# Fitting a minibinder to the ribonuclease P protein

How can a small protein hold on to a surface that mixes exposed hydrophobic side chains with many lysines and arginines? It has to cover the nonpolar groups while leaving the charged ones with either water or a polar partner. That is the problem posed by this site on the ribonuclease P protein component from Gammaproteobacteria.

Target sequence: MLKQQRSAQQAQATLDTGFQRRHRLLNSADFKPVFETHPWKSSDRYLTVLAICNHKPAARLGMVFMKKRVKLAVQRNRLKRLTRHSFRFHKQQLAGLDLVVLARSGAAEASNPVLSRSLQKHWQRILKSKSLQSQSLK

The starting minibinder, 81 residues long: DSRSEYSKAFERLREEVRSLAERNPEEANSLLNLLDRLEANEDTDDDEKLDELFEKFFTKYSKYYSSAFREFLFAFFDFDD

Predicted structure:
Amino acid sequence: MLKQQRSAQQAQATLDTGFQRRHRLLNSADFKPVFETHPWKSSDRYLTVLAICNHKPAARLGMVFMKKRVKLAVQRNRLKRLTRHSFRFHKQQLAGLDLVVLARSGAAEASNPVLSRSLQKHWQRILKSKSLQSQSLK
Amino acid sequence: DSRSEYSKAFERLREEVRSLAERNPEEANSLLNLLDRLEANEDTDDDEKLDELFEKFFTKYSKYYSSAFREFLFAFFDFDD
């Protein structure tokens, strides 16, 4: 039986910019709803971001980088670090969403600033689309 | 040869799909068509086409989750760990 770690969670809740297991999509069952029913998608020549509501208090991130598009492992690891970094700084705004990031053909050769700007734009496009849908429902 | 590894992953997945043909031939044919299109386009520069094929592939195959499906995913994709 897992011990309740209430005090540690409370200490991190005030400035939680980290990336913990509760913020990760971990298996195919986690990814399936995002691929199957995503109401929100944002794409450019570097990345695609898919999103769906998860009915949880936290945002969750999955990354799926096709090895044929990003052939070098060092470049895939770079993309993972950049994506986790950008997600951490936006995860309070992204709360309640499961998001999957896919690499496109332009990703491997793009610079860090270009990729960071691409990610920021994708988060904002998805949040705007969600906000417009919520206004329609009131 | 990395090409041989990918070809083996596709063939194992096709074998699993063919075993479905006795119970649901239309579903099996749809899945085999997606696998053929995905393999033919794995090196394409057309990002939108590959995104569409992968989304359809994952959507249709995820309900048949198996060791062959998992082996295919790890052969082609790098997941967050």

All structures and all gains or losses in binding described here come from computation, and none has been checked by experiment.

In the starting model, binder helix 3 lies against the target's F31 and F35 and pairs acidic side chains with the target's K41, R69 and R104. Helix 4 and an acidic tail run along target residues M63 to K67. Substitutions always refer to the binder, and each mutant is compared with its parent, the best design so far.

## Helix 3 and the acidic tail

What does F54K/Y65L do to the starting design? The modelled interaction gets much weaker. In the parent, F54 rests against the target's F35 and Y65 against the target's S28, but the mutant cannot be placed reliably. Putting a charged lysine into a hydrophobic contact is a plausible cause, although Y65L may contribute.

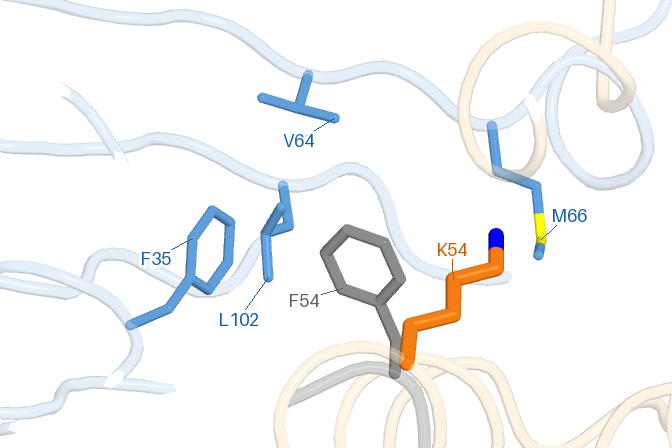
F54K laid onto the parent's pose near target F35, V64, M66 and L102, with the old side chain gray, the new one orange and target residues blue. Throughout, dashed lines are the polar contacts of just the one model drawn; the description keeps to bonds found in a majority of the models.

How does F76L/D78Q/D80H fare? It is a far poorer predicted binder, with no dependable binding geometry. The parent's D78 forms salt bridges with target R76 and K80, and its D80 with target R84. All three positions also make backbone hydrogen bonds, which the new residues could in principle keep, so the missing carboxylates are the likelier problem.

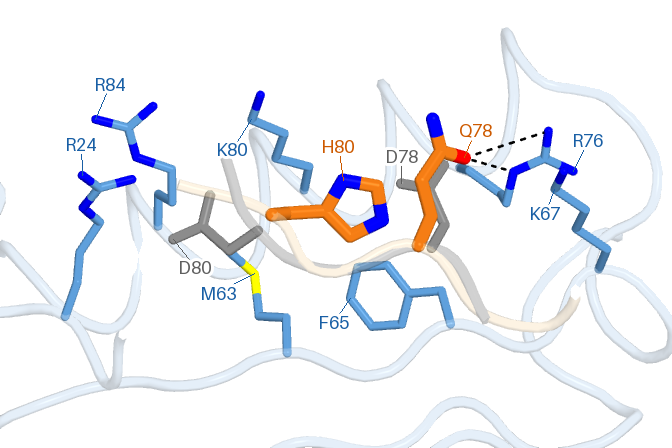
D78Q and D80H, with target residues including M63, F65, R76, K80 and R84.

What happens with two methionines, F58M/D81M? The predicted effect is about neutral, and the parent stays. M58 covers the target's F31 and F35 as the phenylalanine does. M81 gives up a salt bridge with target K80 and only grazes target R24, suggesting that this terminal charge matters little.

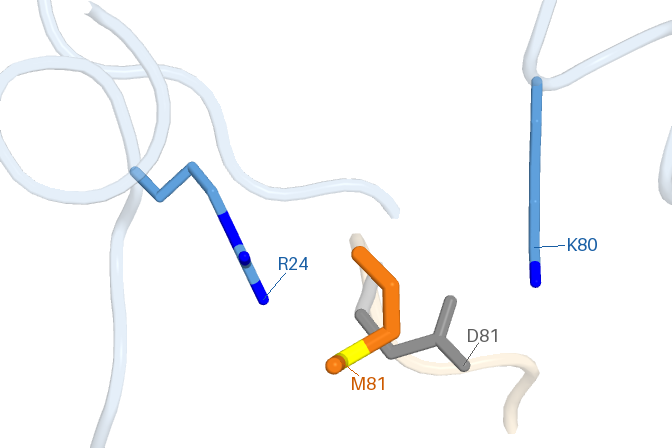
D81M beside the target's R24 and K80.

And D47H/S62E/D78W? The modelled interface deteriorates sharply, leaving no trustworthy pose. In the parent, D47 pairs with target R69 and hydrogen-bonds to target S105, S62 touches target K32, and D78 bridges target R76 and K80. Removing acids from two basic patches probably outweighs anything E62 offers, though the three effects cannot be separated.

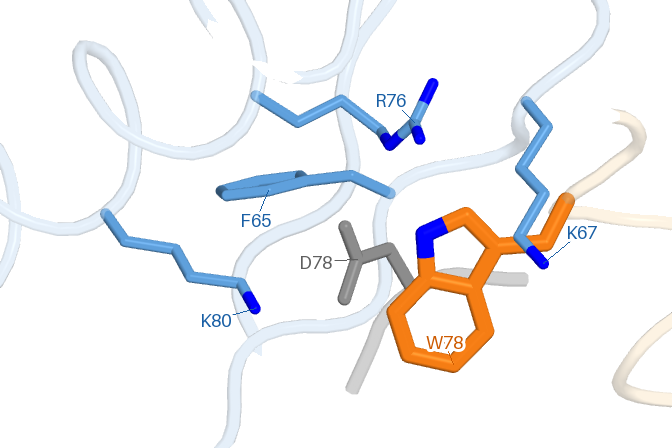
D78W laid onto the parent's pose, among target F65, K67, R76 and K80.

Where does E55Q/D78L/D81E stand? It is inferior by the score. Q55 still touches the target's F35 but loses the glutamate's links to target H38, K41 and L50. L78 merely leans on target R76, without either salt bridge or the backbone bond to target F65, and E81 hardly reaches target K80. A loosened tail may explain much of the decline.

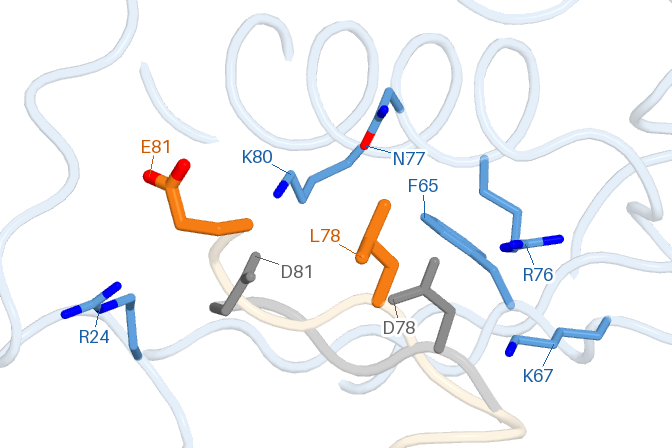
D78L and D81E, with target residues including F65, R76 and K80.

## Around the target's aromatic patch

What comes of E55I/F58Q/F79M? The predicted effect is strongly negative, and the mutant's position on the target is uncertain. In the parent, F58 covers target F31 and F35, F79 covers target F31 and V64, and E55 pairs with target K41. Losing both rings around the target's F31, one of them to a polar amide, may undo the hydrophobic centre of the interface.

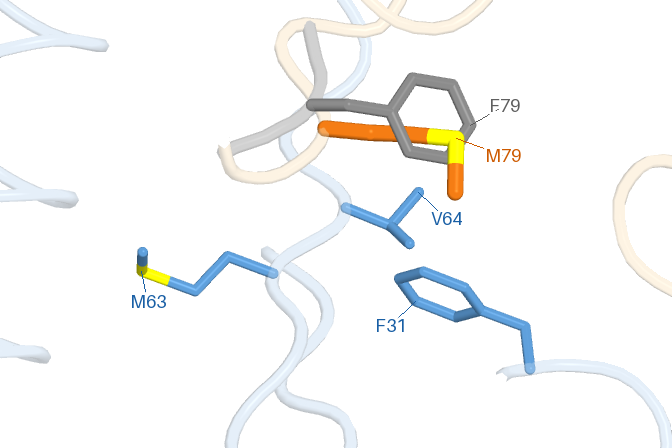
F79M beside the target's F31, M63 and V64.

How does E55D/K63E/D81N compare? The modelled interaction gets weaker. The parent's E55 and D81 form salt bridges with target K41 and K80 respectively, while its K63 only brushes target K32. A shorter acid and a neutral amide might forfeit those bridges, but the mutant's pose is too uncertain to show a cause.

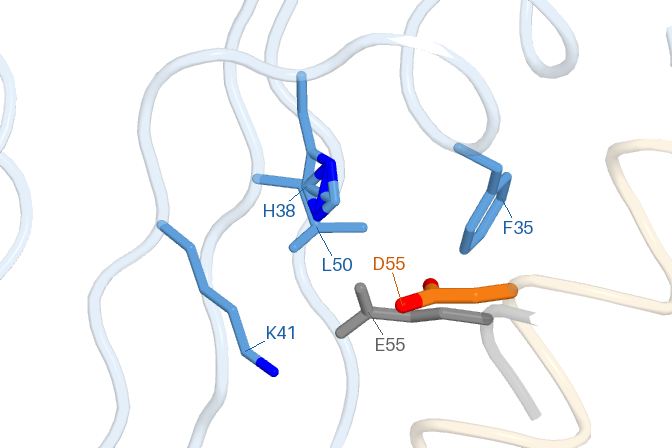
E55D with the target's F35, H38, K41 and L50.

Does D45H/F58W/T59Q shift the balance? By the score it is level with the parent, which is retained. W58 keeps contact with target F35 but not target F31, and Q59 exchanges packing on target E36 for glancing contacts. Position 45 stays peripheral. A new hydrogen bond from binder S62 to target E36 may help offset these losses.

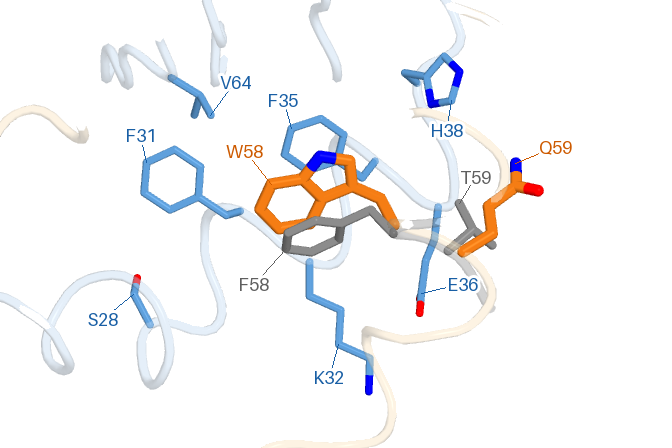
F58W and T59Q, with target residues including F31, F35, E36 and H38.

What is the effect of E55K/T59V? The modelled interface improves, and this mutant becomes the parent. Where threonine touches only the target's E36, the similarly shaped but nonpolar valine fits against target K32, F35 and E36. K55 stays on target F35 while losing the hydrogen bond to target H38 and the salt bridge to target K41. Broader packing by V59 is a reasonable explanation, but neither substitution is tested alone.

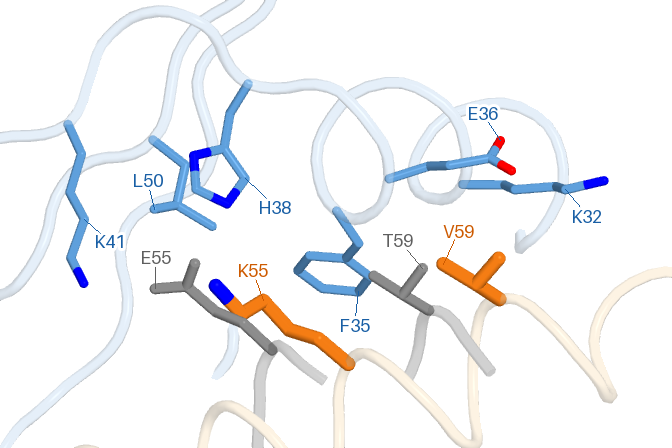
E55K and T59V among target K32, F35, E36, H38, K41 and L50.

## Along the target's basic loop and its neighbours

What does E42L/F76P do to this new parent? Predicted binding hardly moves, and the pair is not adopted. L42 loses a salt bridge to target K68, while P76 keeps the backbone hydrogen bond to target K67. Proline has no amide hydrogen to donate, so this position presumably binds through its carbonyl and has little need of a ring from phenylalanine.

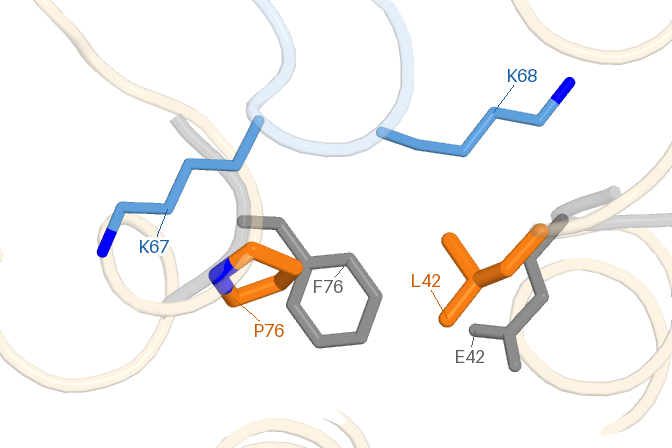
F76P and E42L beside the target's K67 and K68.

How about two leucines, F58L/F77L? This mutant is far inferior by the score. The parent's F58 spans target S28, F31, K32 and F35, whereas L58 reaches only the last of these. L77 still contacts target V64 and M66, but its neighbour D78 loses the backbone bond to target F65. Leucine may be too short at position 58, where methionine and tryptophan are tolerated. Since tryptophan also contacts only target F35, however, F77L could well share the blame.

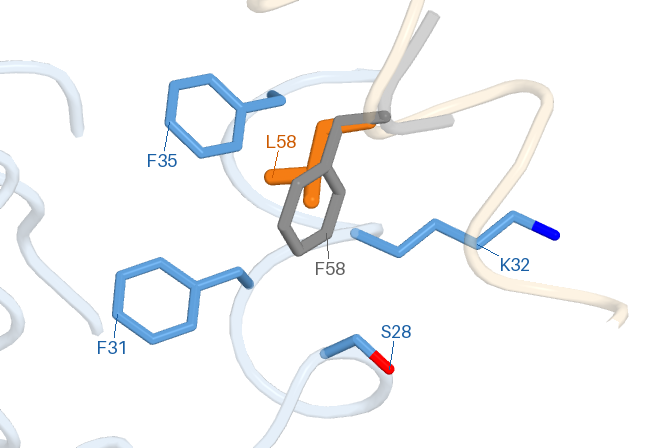
F58L with the target's S28, F31, K32 and F35.

What follows from E48M/D78E? The modelled interaction is about as strong as before, so the parent stands. E78 reproduces the aspartate's salt bridges to target R76 and K80 and its backbone bond to target F65, suggesting that charge matters more than length here. M48 trades a salt bridge with target K41 for packing against target R104.

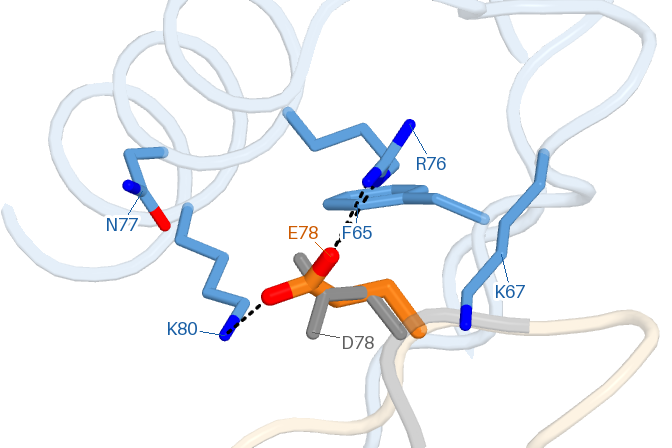
D78E among target F65, K67, R76, N77 and K80.

How does D47P/F74L turn out? It is a poorer predicted binder. The parent's D47 makes salt bridges with target R69 and R104 and hydrogen bonds with target S105, whereas proline only skims the two arginines. L74 preserves the backbone bond to target K67, which points to the lost aspartate network as the likelier cause.

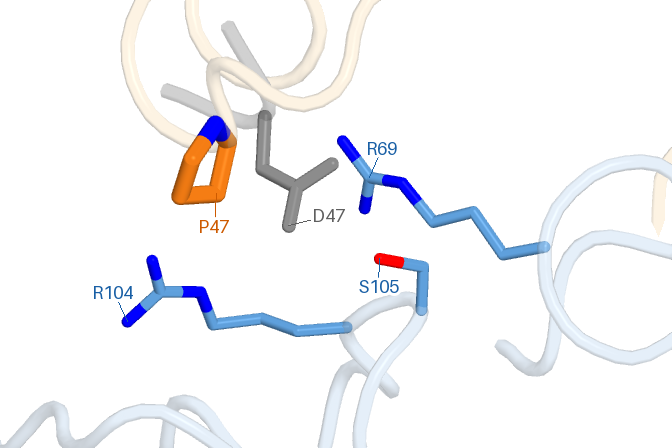
D47P beside the target's R69, R104 and S105.

What about adding two opposite charges with Y6R/A75E? The predicted effect is positive, and both substitutions are carried forward. R6 loses the tyrosine's contact with target K68, and E75, like alanine, scarcely touches target K67. Binder E42 gains a backbone hydrogen bond to target K68. An acid near this lysine-rich loop may help at a distance, but the direct contacts do not explain the gain.

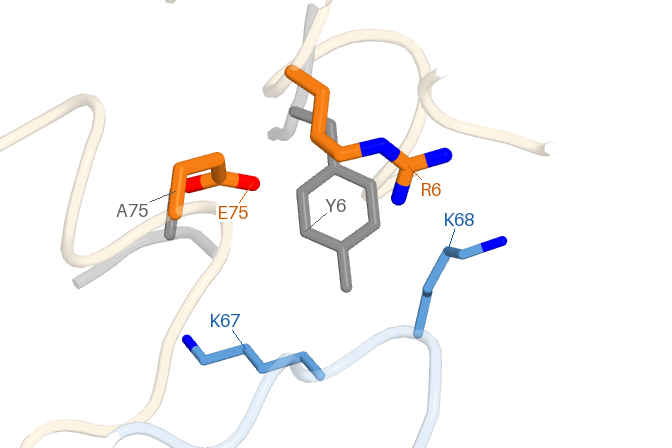
Y6R and A75E with the target's K67 and K68.

Where does L50M/E71N/F76I lead? The modelled interaction gets stronger, making this mutant the parent. M50 lies against target M66, where leucine touches both that residue and target K68. I76 keeps the backbone bond to target K67, and position 71 has no lasting contact before or after. Flexible methionine may suit its nonpolar neighbour, but contacts elsewhere are both gained and lost, and the cause remains unclear.

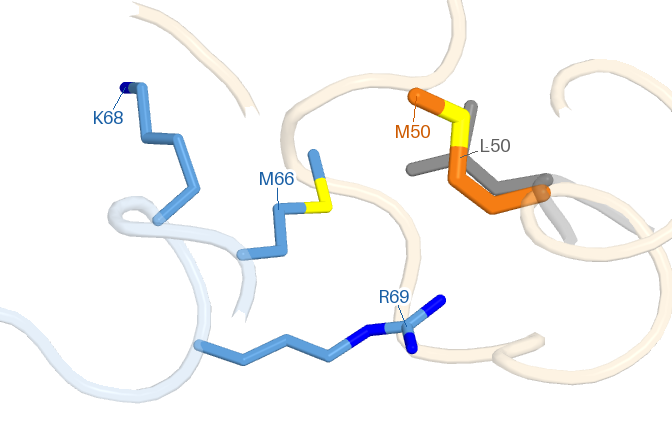
L50M beside the target's M66, K68 and R69.

## The tail and the target's basic helix

Does E22G/D81Q make a difference? The modelled interface is essentially unchanged, and the parent is kept. Position 22 makes no stable contact with the target in either form. D81 has none in this parent either, and Q81 just brushes target L26, again suggesting that the terminal side chain contributes little.

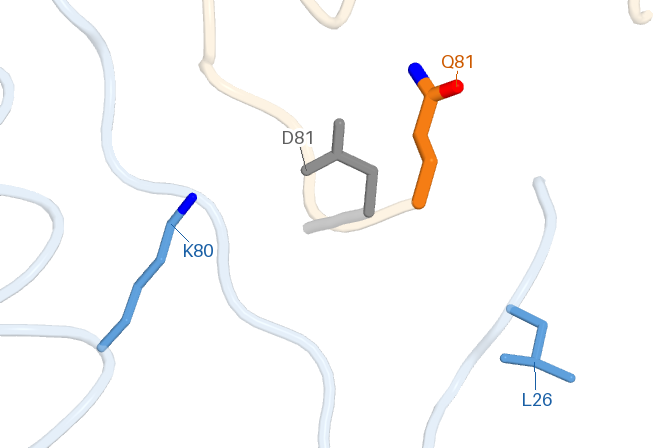
D81Q with the target's L26 and K80.

What is the result of M50Q/D78Y? The modelled interface deteriorates. Q50 exchanges packing on target M66 for a hydrogen bond to target R69. Y78 lies against target F65 and R76 and makes a backbone bond to the former, but the salt bridges to target R76 and K80 are gone. The new contacts apparently fail to repay the lost charge pairing, the lost methionine packing, or both.

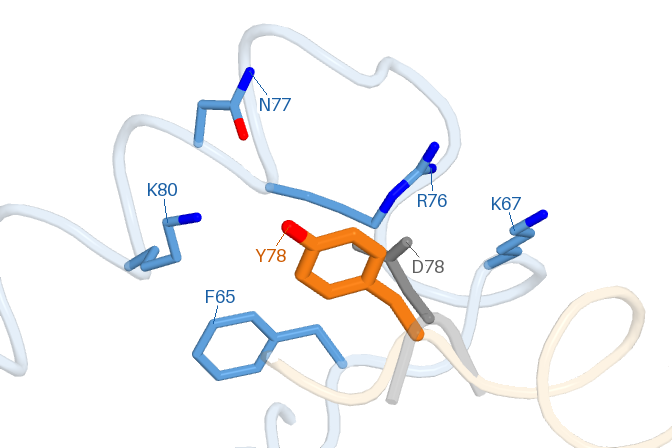
D78Y among target F65, K67, R76, N77 and K80.

## The whole interface

Which design comes out best? It is the one that combines E55K/T59V, Y6R/A75E and L50M/E71N/F76I. It is a far better predicted binder than the starting design, and its interface is modelled with confidence.

Its sequence: DSRSERSKAFERLREEVRSLAERNPEEANSLLNLLDRLEANEDTDDDEKMDELFKKFFVKYSKYYSSAFRNFLFEIFDFDD

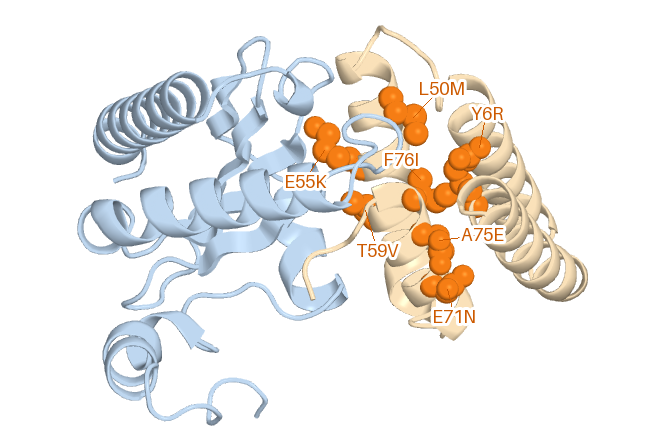
The final complex, with the target pale blue, the binder pale orange and the side chains that differ from the start as orange spheres.

What does this target want from a binder? The predictions favor a hydrophobic centre flanked by acidic anchors, although every mutant carries several substitutions, so the roles of single positions are inferred. At the centre, binder F54, F58, F77 and F79 cover the target's F31, F35, V64 and M66, with nonpolar M50 and V59 extending the patch. Position 58 also accepts methionine or tryptophan.

On one flank the models favor aspartate at binder position 47, facing target R69, R104 and S105. On the other they favor aspartate or glutamate at 78, facing target R76 and K80, with binder D80 paired to target R84. In the best design, E75 adds a salt bridge to target K67. Not every acid is needed, since those at binder positions 42, 48, 55 and 81 are each replaced in a mutant with no predicted loss. Position 76 appears to serve mainly through its backbone.

The predictions argue against putting charged or polar side chains into the aromatic centre, shrinking binder F58 and F77 together to leucine, or removing the carboxylate at 47 or 78. Every mutant that lacks either of those two acids is a poorer predicted binder than its parent.